Substitutions in a minibinder against an Actinomycetes SnoaL-like domain-containing protein

Target sequence: MSEATEHTRDVAKRWFSALTGGDFATALSLLADDVEWINYRPVPGYNDDMKWIGTLHSRDEVAESVRVFAGQCDVVSEELLDLVVEGEKAAGIIHEISRVKETGIDFEIVFTHWLTVRDGRIVRWESHTDPSQIIRAIRGDAPQAKAAS

Starting binder, 79 residues: SKRERYAMAFRLFGPPRNRAEARQQKGFAGIFVAVLEEALAGNAAAGDDSPRTRRQIRRRQRLLREYEQAYRELEELLQ

Modelled complex:
Amino acid sequence: MSEATEHTRDVAKRWFSALTGGDFATALSLLADDVEWINYRPVPGYNDDMKWIGTLHSRDEVAESVRVFAGQCDVVSEELLDLVVEGEKAAGIIHEISRVKETGIDFEIVFTHWLTVRDGRIVRWESHTDPSQIIRAIRGDAPQAKAAS
Amino acid sequence: SKRERYAMAFRLFGPPRNRAEARQQKGFAGIFVAVLEEALAGNAAAGDDSPRTRRQIRRRQRLLREYEQAYRELEELLQ
């Protein structure tokens, strides 16, 4: 509808296509060089085994956090489940299965990418979800029974 | 020894499990070099002399040297 929404949709589609296709270089190129990147809120003693999380303020810091994640985990699969776009904002829902390298234990999460887009670039990225399955997989604990039942 | 010859790459990425992983690590190192070069060019263009920006520049310069070294080590390993 609006020019802003169409612009945002184009950037978001490129972002999610790059991510789900494993095209890290393209994904990074879509970030502003001073992007605000909010990946979980660190809570000492709870989620600090996830060494890649926190609030970052530049593309190169984001790239480093991806290296840290890749050092701890292998992505088994990533899929975009849904995308909503309005004005400068986009929210994408991602389903991910990843494997912790040290423990060999898989974790499964569904999480949101909340994007703000300006001038063809992602200027703010934010994501939160329940980290409990990631934490258990990193610590080597047996996976909890899924709540699907 | 391999640990000495490829020390920076192994520190940043861990020893690769196979040649495909080594090629992936080299690709990542190249991407990081490009990202850091662009970031430092942005710092130079902005001319911000604040203590926070000077710390950021020093970190970026250090990382650039490290990823350049890791890239060269992985090139040699893959020969």
């Amino acid at each position: 509808m609006s020019e802003a929404t169409e612009h945002t949709r184009d950037v978001a589609k490129r972002w999610f296509s790059a991510l789900t296709g494993g095209d890290f270089a393209t994904a990074l190129s879509l970030l502003a060089d001073d992007v605000e990147w909010i990946n979980y809120r660190p809570v000492p003693g709870y989620n600090d085994d996830m060494k890649w999380i926190g609030t970052l303020h530049s593309r190169d810091e984001v790239a480093e956090s991806v290296r840290v994640f890749a050092g701890q985990c292998d992505v088994v699969s990533e899929e975009l489940l849904d995308l909503v776009v309005e004005g400068e904002k986009a929210a994408g829902i991602i389903h991910e299965i990843s494997r912790v390298k040290e423990t060999g234990i898989d974790f499964e999460i569904v999480f949101t990418h909340w994007l703000t887009v300006r001038d063809g670039r992602i200027v703010r990225w934010e994501s939160h979800t329940d980290p409990s399955q990631i934490i258990r997989a990193i610590r080597g604990d047996a996976p909890q029974a899924k709540a699907a039942s | 020894s391999k640990r000495e010859r490829y020390a920076m790459a192994f520190r940043l990425f861990g020893p690769p499990r196979n040649r495909a992983e080594a090629r992936q690590q080299k690709g990542f190192a190249g991407i990081f070099v490009a990202v850091l070069e662009e970031a430092l060019a942005g710092n130079a263009a902005a001319g911000d002399d604040s203590p926070r920006t000077r710390r950021q520049i020093r970190r970026r310069q250090r990382l650039l040297r490290e990823y350049e070294q890791a890239y060269r080590e992985l090139e040699e390993l893959l020969q």

The site was mostly helical. It combined a nonpolar patch (target Phe24, Ala25, Leu28 and Ala63) with a charged stretch (target Arg59, Asp60, Glu64 and Arg67), and also included target Asp74 on a strand and Lys101 in a loop. The binder met it with three helices and a loop.

Nothing was measured: all structures and effects on binding were computed predictions. Each mutant was made from, and compared with, the best design at that point, called the template. All substitutions were in the binder.

1. The mutant combined p.Phe32Leu, p.Glu37Ala and p.Thr53Lys. Phe32, on helix 2, had rested against target Phe24, Ala63 and Arg67; the other two had no steady target contact. Predicted affinity was much lower. The binder could not be placed reliably. Leucine may have filled the ring's space poorly, but its effect was not isolated.

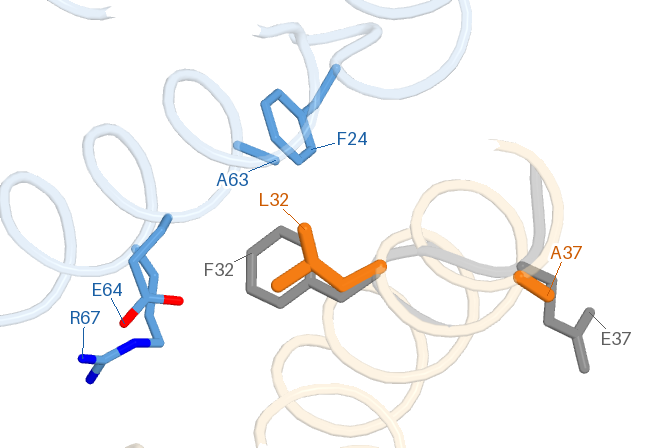
Substitutions p.Phe32Leu and p.Glu37Ala on the template's pose, with old side chains gray, new ones orange, and target Phe24, Ala63, Glu64 and Arg67 blue. Throughout, dashed lines are the polar contacts of just the one model drawn; the text goes by what most predictions agree on, which may be fewer bonds.

2. Here p.Ile31Leu accompanied p.Tyr67Gln. Ile31, on helix 2, had touched target Phe24 and Ala25, while Tyr67, on helix 3, had hydrogen-bonded to target Glu64 and Arg67 and lain against the latter. The pair was predicted to diminish binding greatly. No dependable pose emerged. Either the shifted branching at 31 or the loss of tyrosine's ring and reach could have been responsible.

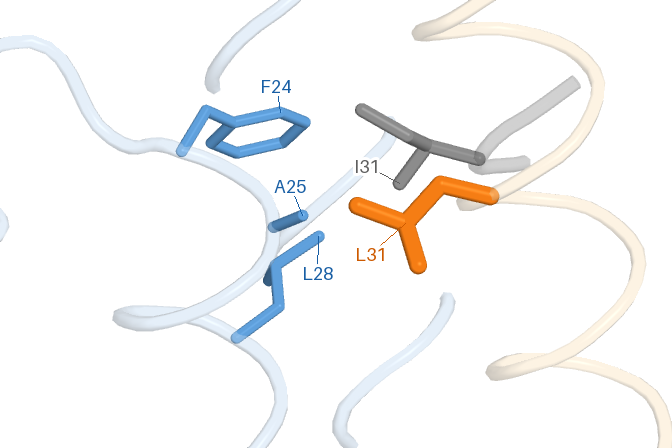
Substitution p.Ile31Leu on the template's pose, beside target Phe24, Ala25 and Leu28.

3. On its own, p.Phe32Val replaced the ring that had contacted target Phe24, Ala63 and Arg67. Predicted affinity was far lower. The binder's placement was uncertain, but valine was probably too small to bridge those residues, even though it kept the position nonpolar.

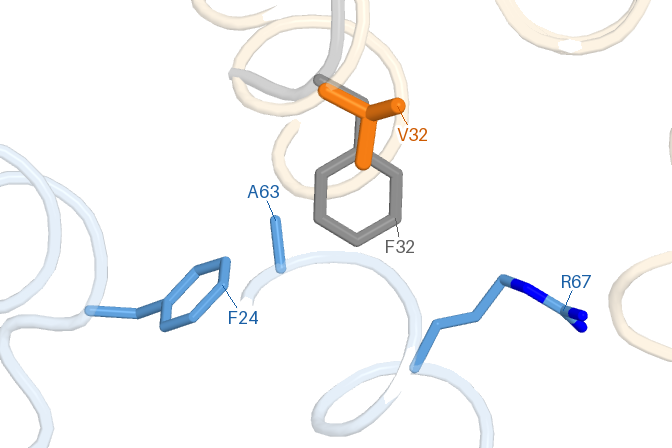
Substitution p.Phe32Val on the template's pose, near target Phe24, Ala63 and Arg67.

4. This mutant carried p.Ala9Leu, p.Gly27Gln and p.Phe32Ile. Ala9 in helix 1 and Gly27 in helix 2 had no consistent partners, whereas Phe32 had met target Phe24, Ala63 and Arg67. The set was predicted to diminish binding. Without a trustworthy pose, altered packing at 32 could not be separated from the added bulk at 9 and 27.

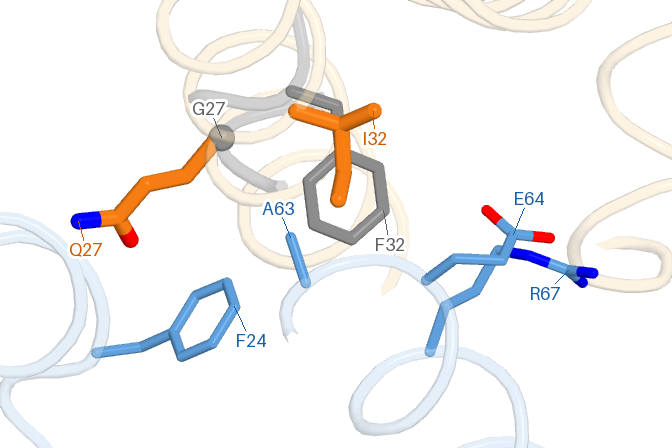
Substitutions p.Phe32Ile and p.Gly27Gln on the template's pose, with target Phe24, Ala63, Glu64 and Arg67.

5. The single substitution p.Arg58Ala removed a helix 3 arginine that had made no steady contact with the target. It was predicted to boost binding greatly, and the mutant became the template. Alanine made none either, so contacts did not explain the gain. It may have steadied the helix by easing repulsion among neighboring arginines.

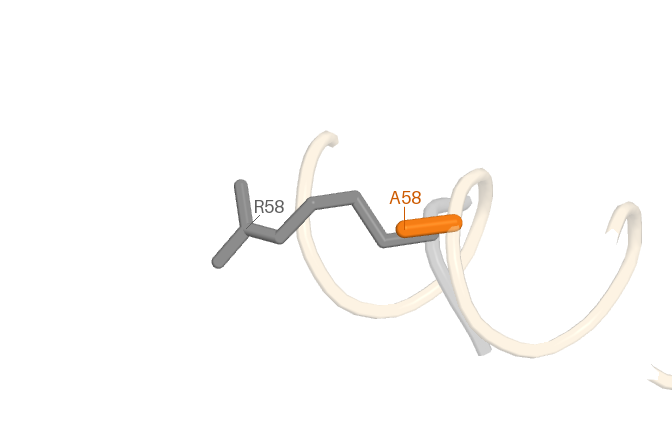
Substitution p.Arg58Ala, with no target residue close enough to draw.

6. With p.Tyr67Arg, the binder gave up a tyrosine that had both packed against and hydrogen-bonded to target Glu64 and Arg67. Predicted affinity was much lower. The new arginine formed a salt bridge with target Glu64 but sat close to the positive charge of target Arg67. Repulsion and lost ring packing probably outweighed the added bridge.

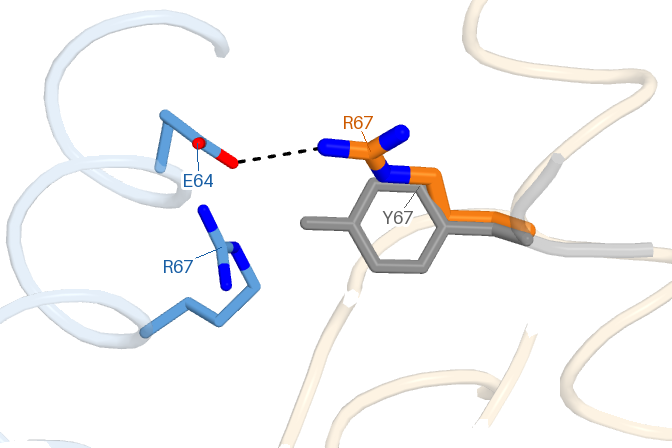
Substitution p.Tyr67Arg beside target Glu64 and Arg67.

7. In helix 2, p.Val35Ala shortened a side chain that had leaned on target Arg59 and Asp60. This was predicted to diminish binding sharply. No reliable arrangement of the complex was found. A lone methyl group likely fell short of the surface that valine had covered.

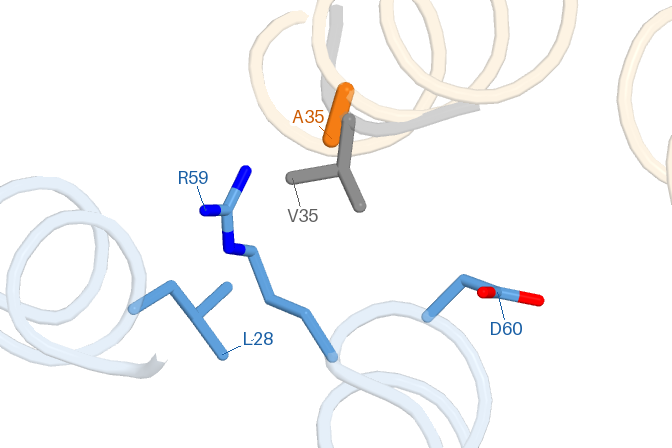
Substitution p.Val35Ala on the template's pose, near target Leu28, Arg59 and Asp60.

8. The substitutions were p.Leu12Val, p.Phe28Tyr and p.Phe32Lys. Leu12, on helix 1, had held target Arg67 through packing and a backbone hydrogen bond. Both phenylalanines had touched target Phe24, and Phe32 also target Ala63 and Arg67. Predicted affinity was far lower, and the pose was unresolved. A lysine between nonpolar residues and an arginine was a plausible cause, though the other changes may have contributed.

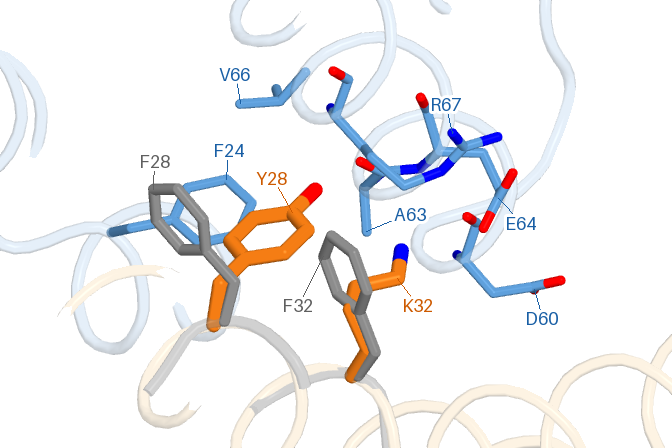
Substitutions p.Phe28Tyr and p.Phe32Lys on the template's pose, with target Phe24, Ala63 and Arg67.

9. This mutant paired p.Val35Ile with p.Glu68Arg. Val35 had contacted target Arg59 and Asp60; Glu68, on helix 3, had no regular partner. Predicted affinity was higher, and both substitutions entered the template. Ile35 kept valine's contacts and also reached target Leu28, while binder Arg68 made no steady contact. The extra nonpolar packing was the likelier explanation, although neither substitution was tested alone.

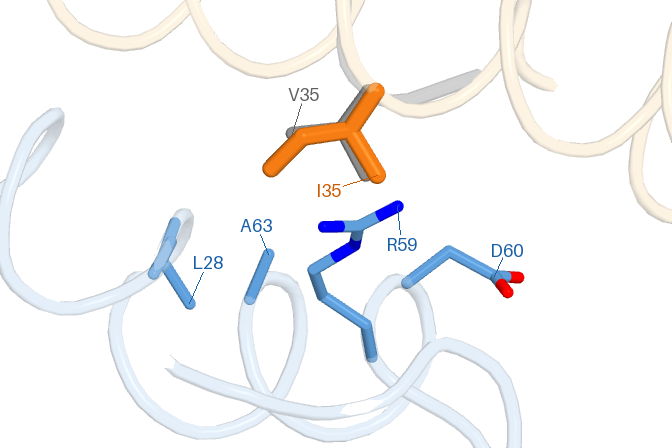
Substitution p.Val35Ile among target Leu28, Arg59, Asp60 and Ala63.

10. Helix 2 received p.Glu21Trp and p.Phe32Gln. Glu21 had formed a salt bridge with target Lys101 while lying near the like-charged target Asp74; in this template, Phe32 had touched target Ala63 and Arg67. The pair was predicted to diminish binding greatly. Trp21 found no stable partner, and Gln32 touched target Ala63 and hydrogen-bonded to target Glu64. The binder shifted, losing the packing of its Arg17 against target Lys101 and its Phe28 against target Phe24. The new hydrogen bond apparently could not offset these losses.

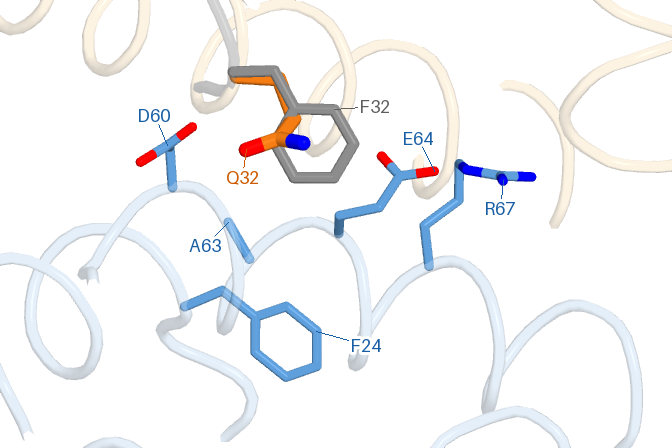
Substitution p.Phe32Gln with target Phe24, Ala63, Glu64 and Arg67.

11. The same positions took p.Glu21Ile and p.Phe32Trp, replacing the acid paired with target Lys101 and the ring against target Ala63 and Arg67. Predicted affinity was much lower. The model gave no credible placement. Tryptophan may have been too bulky, and isoleucine could not have kept the salt bridge.

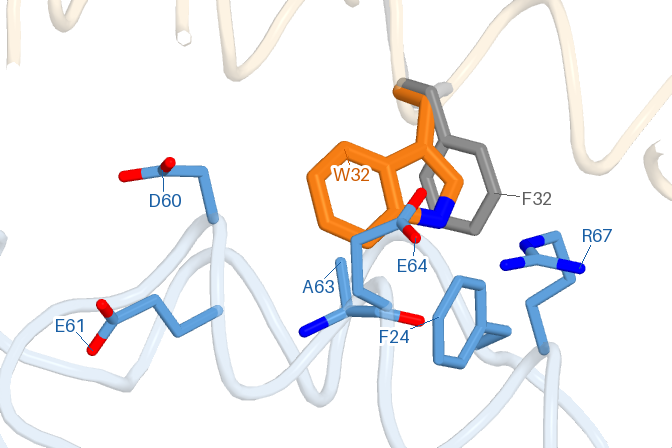
Substitution p.Phe32Trp on the template's pose, near target Phe24, Ala63, Glu64 and Arg67.

12. Here p.Leu12Lys, p.Arg59Gly and p.Tyr67Arg came together. Leu12 had made a backbone hydrogen bond to target Arg67, binder Arg59 had paired with target Asp60, and Tyr67 had engaged target Glu64 and Arg67. The combination was predicted to diminish binding severely. Its pose remained uncertain. The substitution at 67 had already been costly alone; lysine may have added repulsion near target Arg67, and glycine may have loosened helix 3.

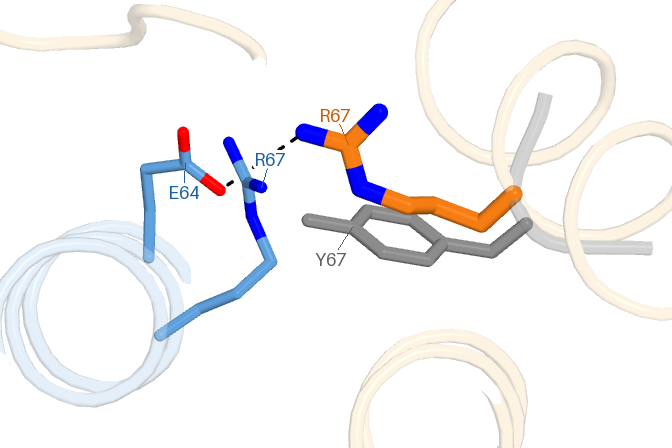
Substitution p.Tyr67Arg with target Glu64 and Arg67.

13. The mutant combined p.Lys2Arg, p.Phe28Met and p.Phe32Ile. Lys2, on helix 1, had no steady contact, Phe28 had touched target Phe24, and Phe32 target Ala63 and Arg67. The set was predicted to boost binding and was carried into the template. Met28 now lay against target Arg67, Ile32 touched target Ala63, and Arg2 had no regular partner. Flexible methionine may have taken over packing that position 32 gave up. That would fit the loss in mutant 4, where Ile32 came without Met28, but those mutants also differed elsewhere.

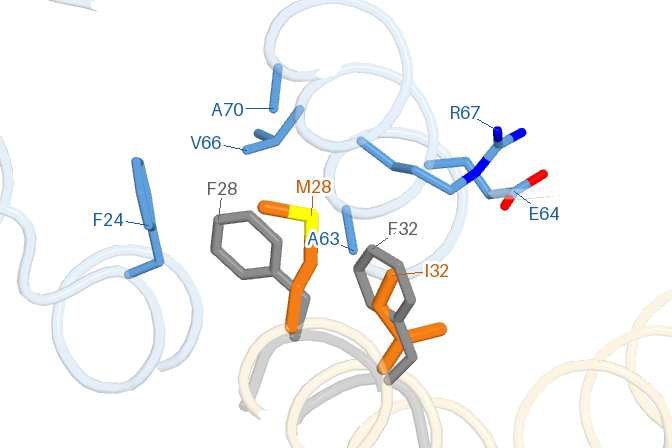
Substitutions p.Phe32Ile and p.Phe28Met with target Phe24, Ala63, Val66, Arg67 and Ala70.

14. The substitutions were p.Ile32Trp and p.Arg59Gly. Ile32 had rested on target Ala63, and binder Arg59 had formed salt bridges with target Asp60 and Glu64. Predicted affinity was far lower. No pose could be trusted. Crowding by tryptophan and removal of the charge facing both acids were each plausible causes.

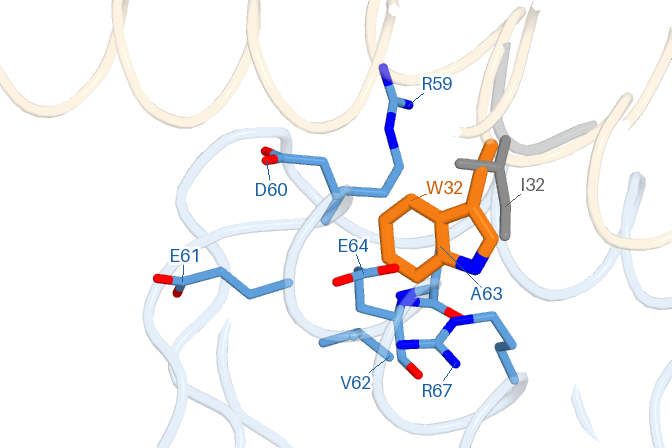
Substitution p.Ile32Trp on the template's pose, near target Asp60, Ala63, Glu64 and Arg67.

15. This mutant joined p.Phe13Tyr to p.Ile35Arg. Phe13, on helix 1, had lain against target Arg67, and Ile35 against target Leu28, Arg59 and Asp60. The pair was predicted to diminish binding greatly, and left the binder without a clear placement. Arginine at 35 probably suited neither the nonpolar target Leu28 nor the positive target Arg59, though the hydroxyl at 13 could also have mattered.

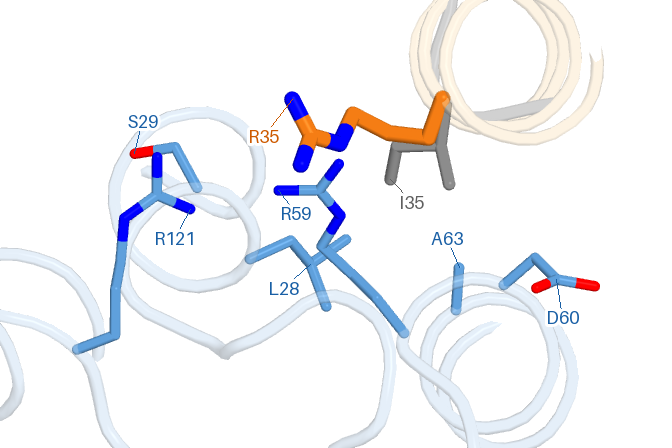
Substitution p.Ile35Arg on the template's pose, with target Leu28, Arg59, Asp60 and Ala63.

16. Helix 3 received p.Arg59Pro and p.Leu63Phe. Binder Arg59 had paired with target Asp60 and Glu64, and Leu63 had touched target Glu64. Predicted affinity was much lower. The binder adopted a different pose, with Pro59 against target His95 and Phe63 against target Ile93 and Val110. Proline could not form the salt bridges and may have distorted the helix, while the larger ring may have favored another surface.

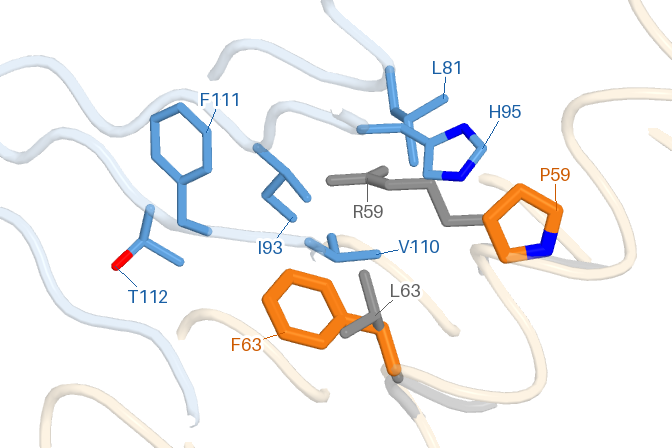
Substitutions p.Leu63Phe and p.Arg59Pro, with the template laid onto the new pose near target Ile93, His95 and Val110.

The best design was mutant 13, which differed from the start by p.Lys2Arg, p.Phe28Met, p.Phe32Ile, p.Val35Ile, p.Arg58Ala and p.Glu68Arg. Its predicted affinity was far higher than the starting binder's, and its interface was modelled with confidence.

Final sequence: SRRERYAMAFRLFGPPRNRAEARQQKGMAGIIVAILEEALAGNAAAGDDSPRTRRQIARRQRLLREYRQAYRELEELLQ

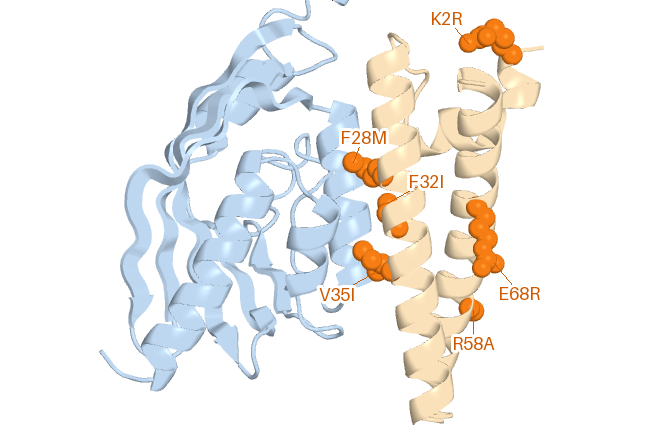
The final complex, with the target pale blue, the binder pale orange and side chains that differ from the start as orange spheres.

Against this target, the predictions favored a nonpolar face of medium-sized side chains on binder helix 2: Met28 against target Arg67, Ile31 against target Ala25, Ile32 against target Ala63, and Ile35 against target Leu28, Arg59 and Asp60. Position 32 accommodated phenylalanine, or isoleucine in the combination that included Met28. Binder Leu12, Phe13 and Tyr67 also gathered around target Arg67, with the uncharged tyrosine supplying both packing and hydrogen bonds.

Around this core, the favored design kept complementary charges. Binder Arg59 and Arg60 paired with target Asp60, the former also with target Glu64. Binder Glu38, Arg17 and Glu21 paired with target Arg59, Asp74 and Lys101, respectively, although none of these bridges was tested alone. Away from the contacts, alanine was strongly preferred to arginine at binder position 58.

The clearest things to avoid in the binder were valine at 32, alanine at 35 and arginine at 67, each predicted to be very costly by itself. With less certainty, since they came only in combinations, the predictions also disfavored leucine, tryptophan, lysine or glutamine at 32, arginine at 35, and glycine or proline at 59.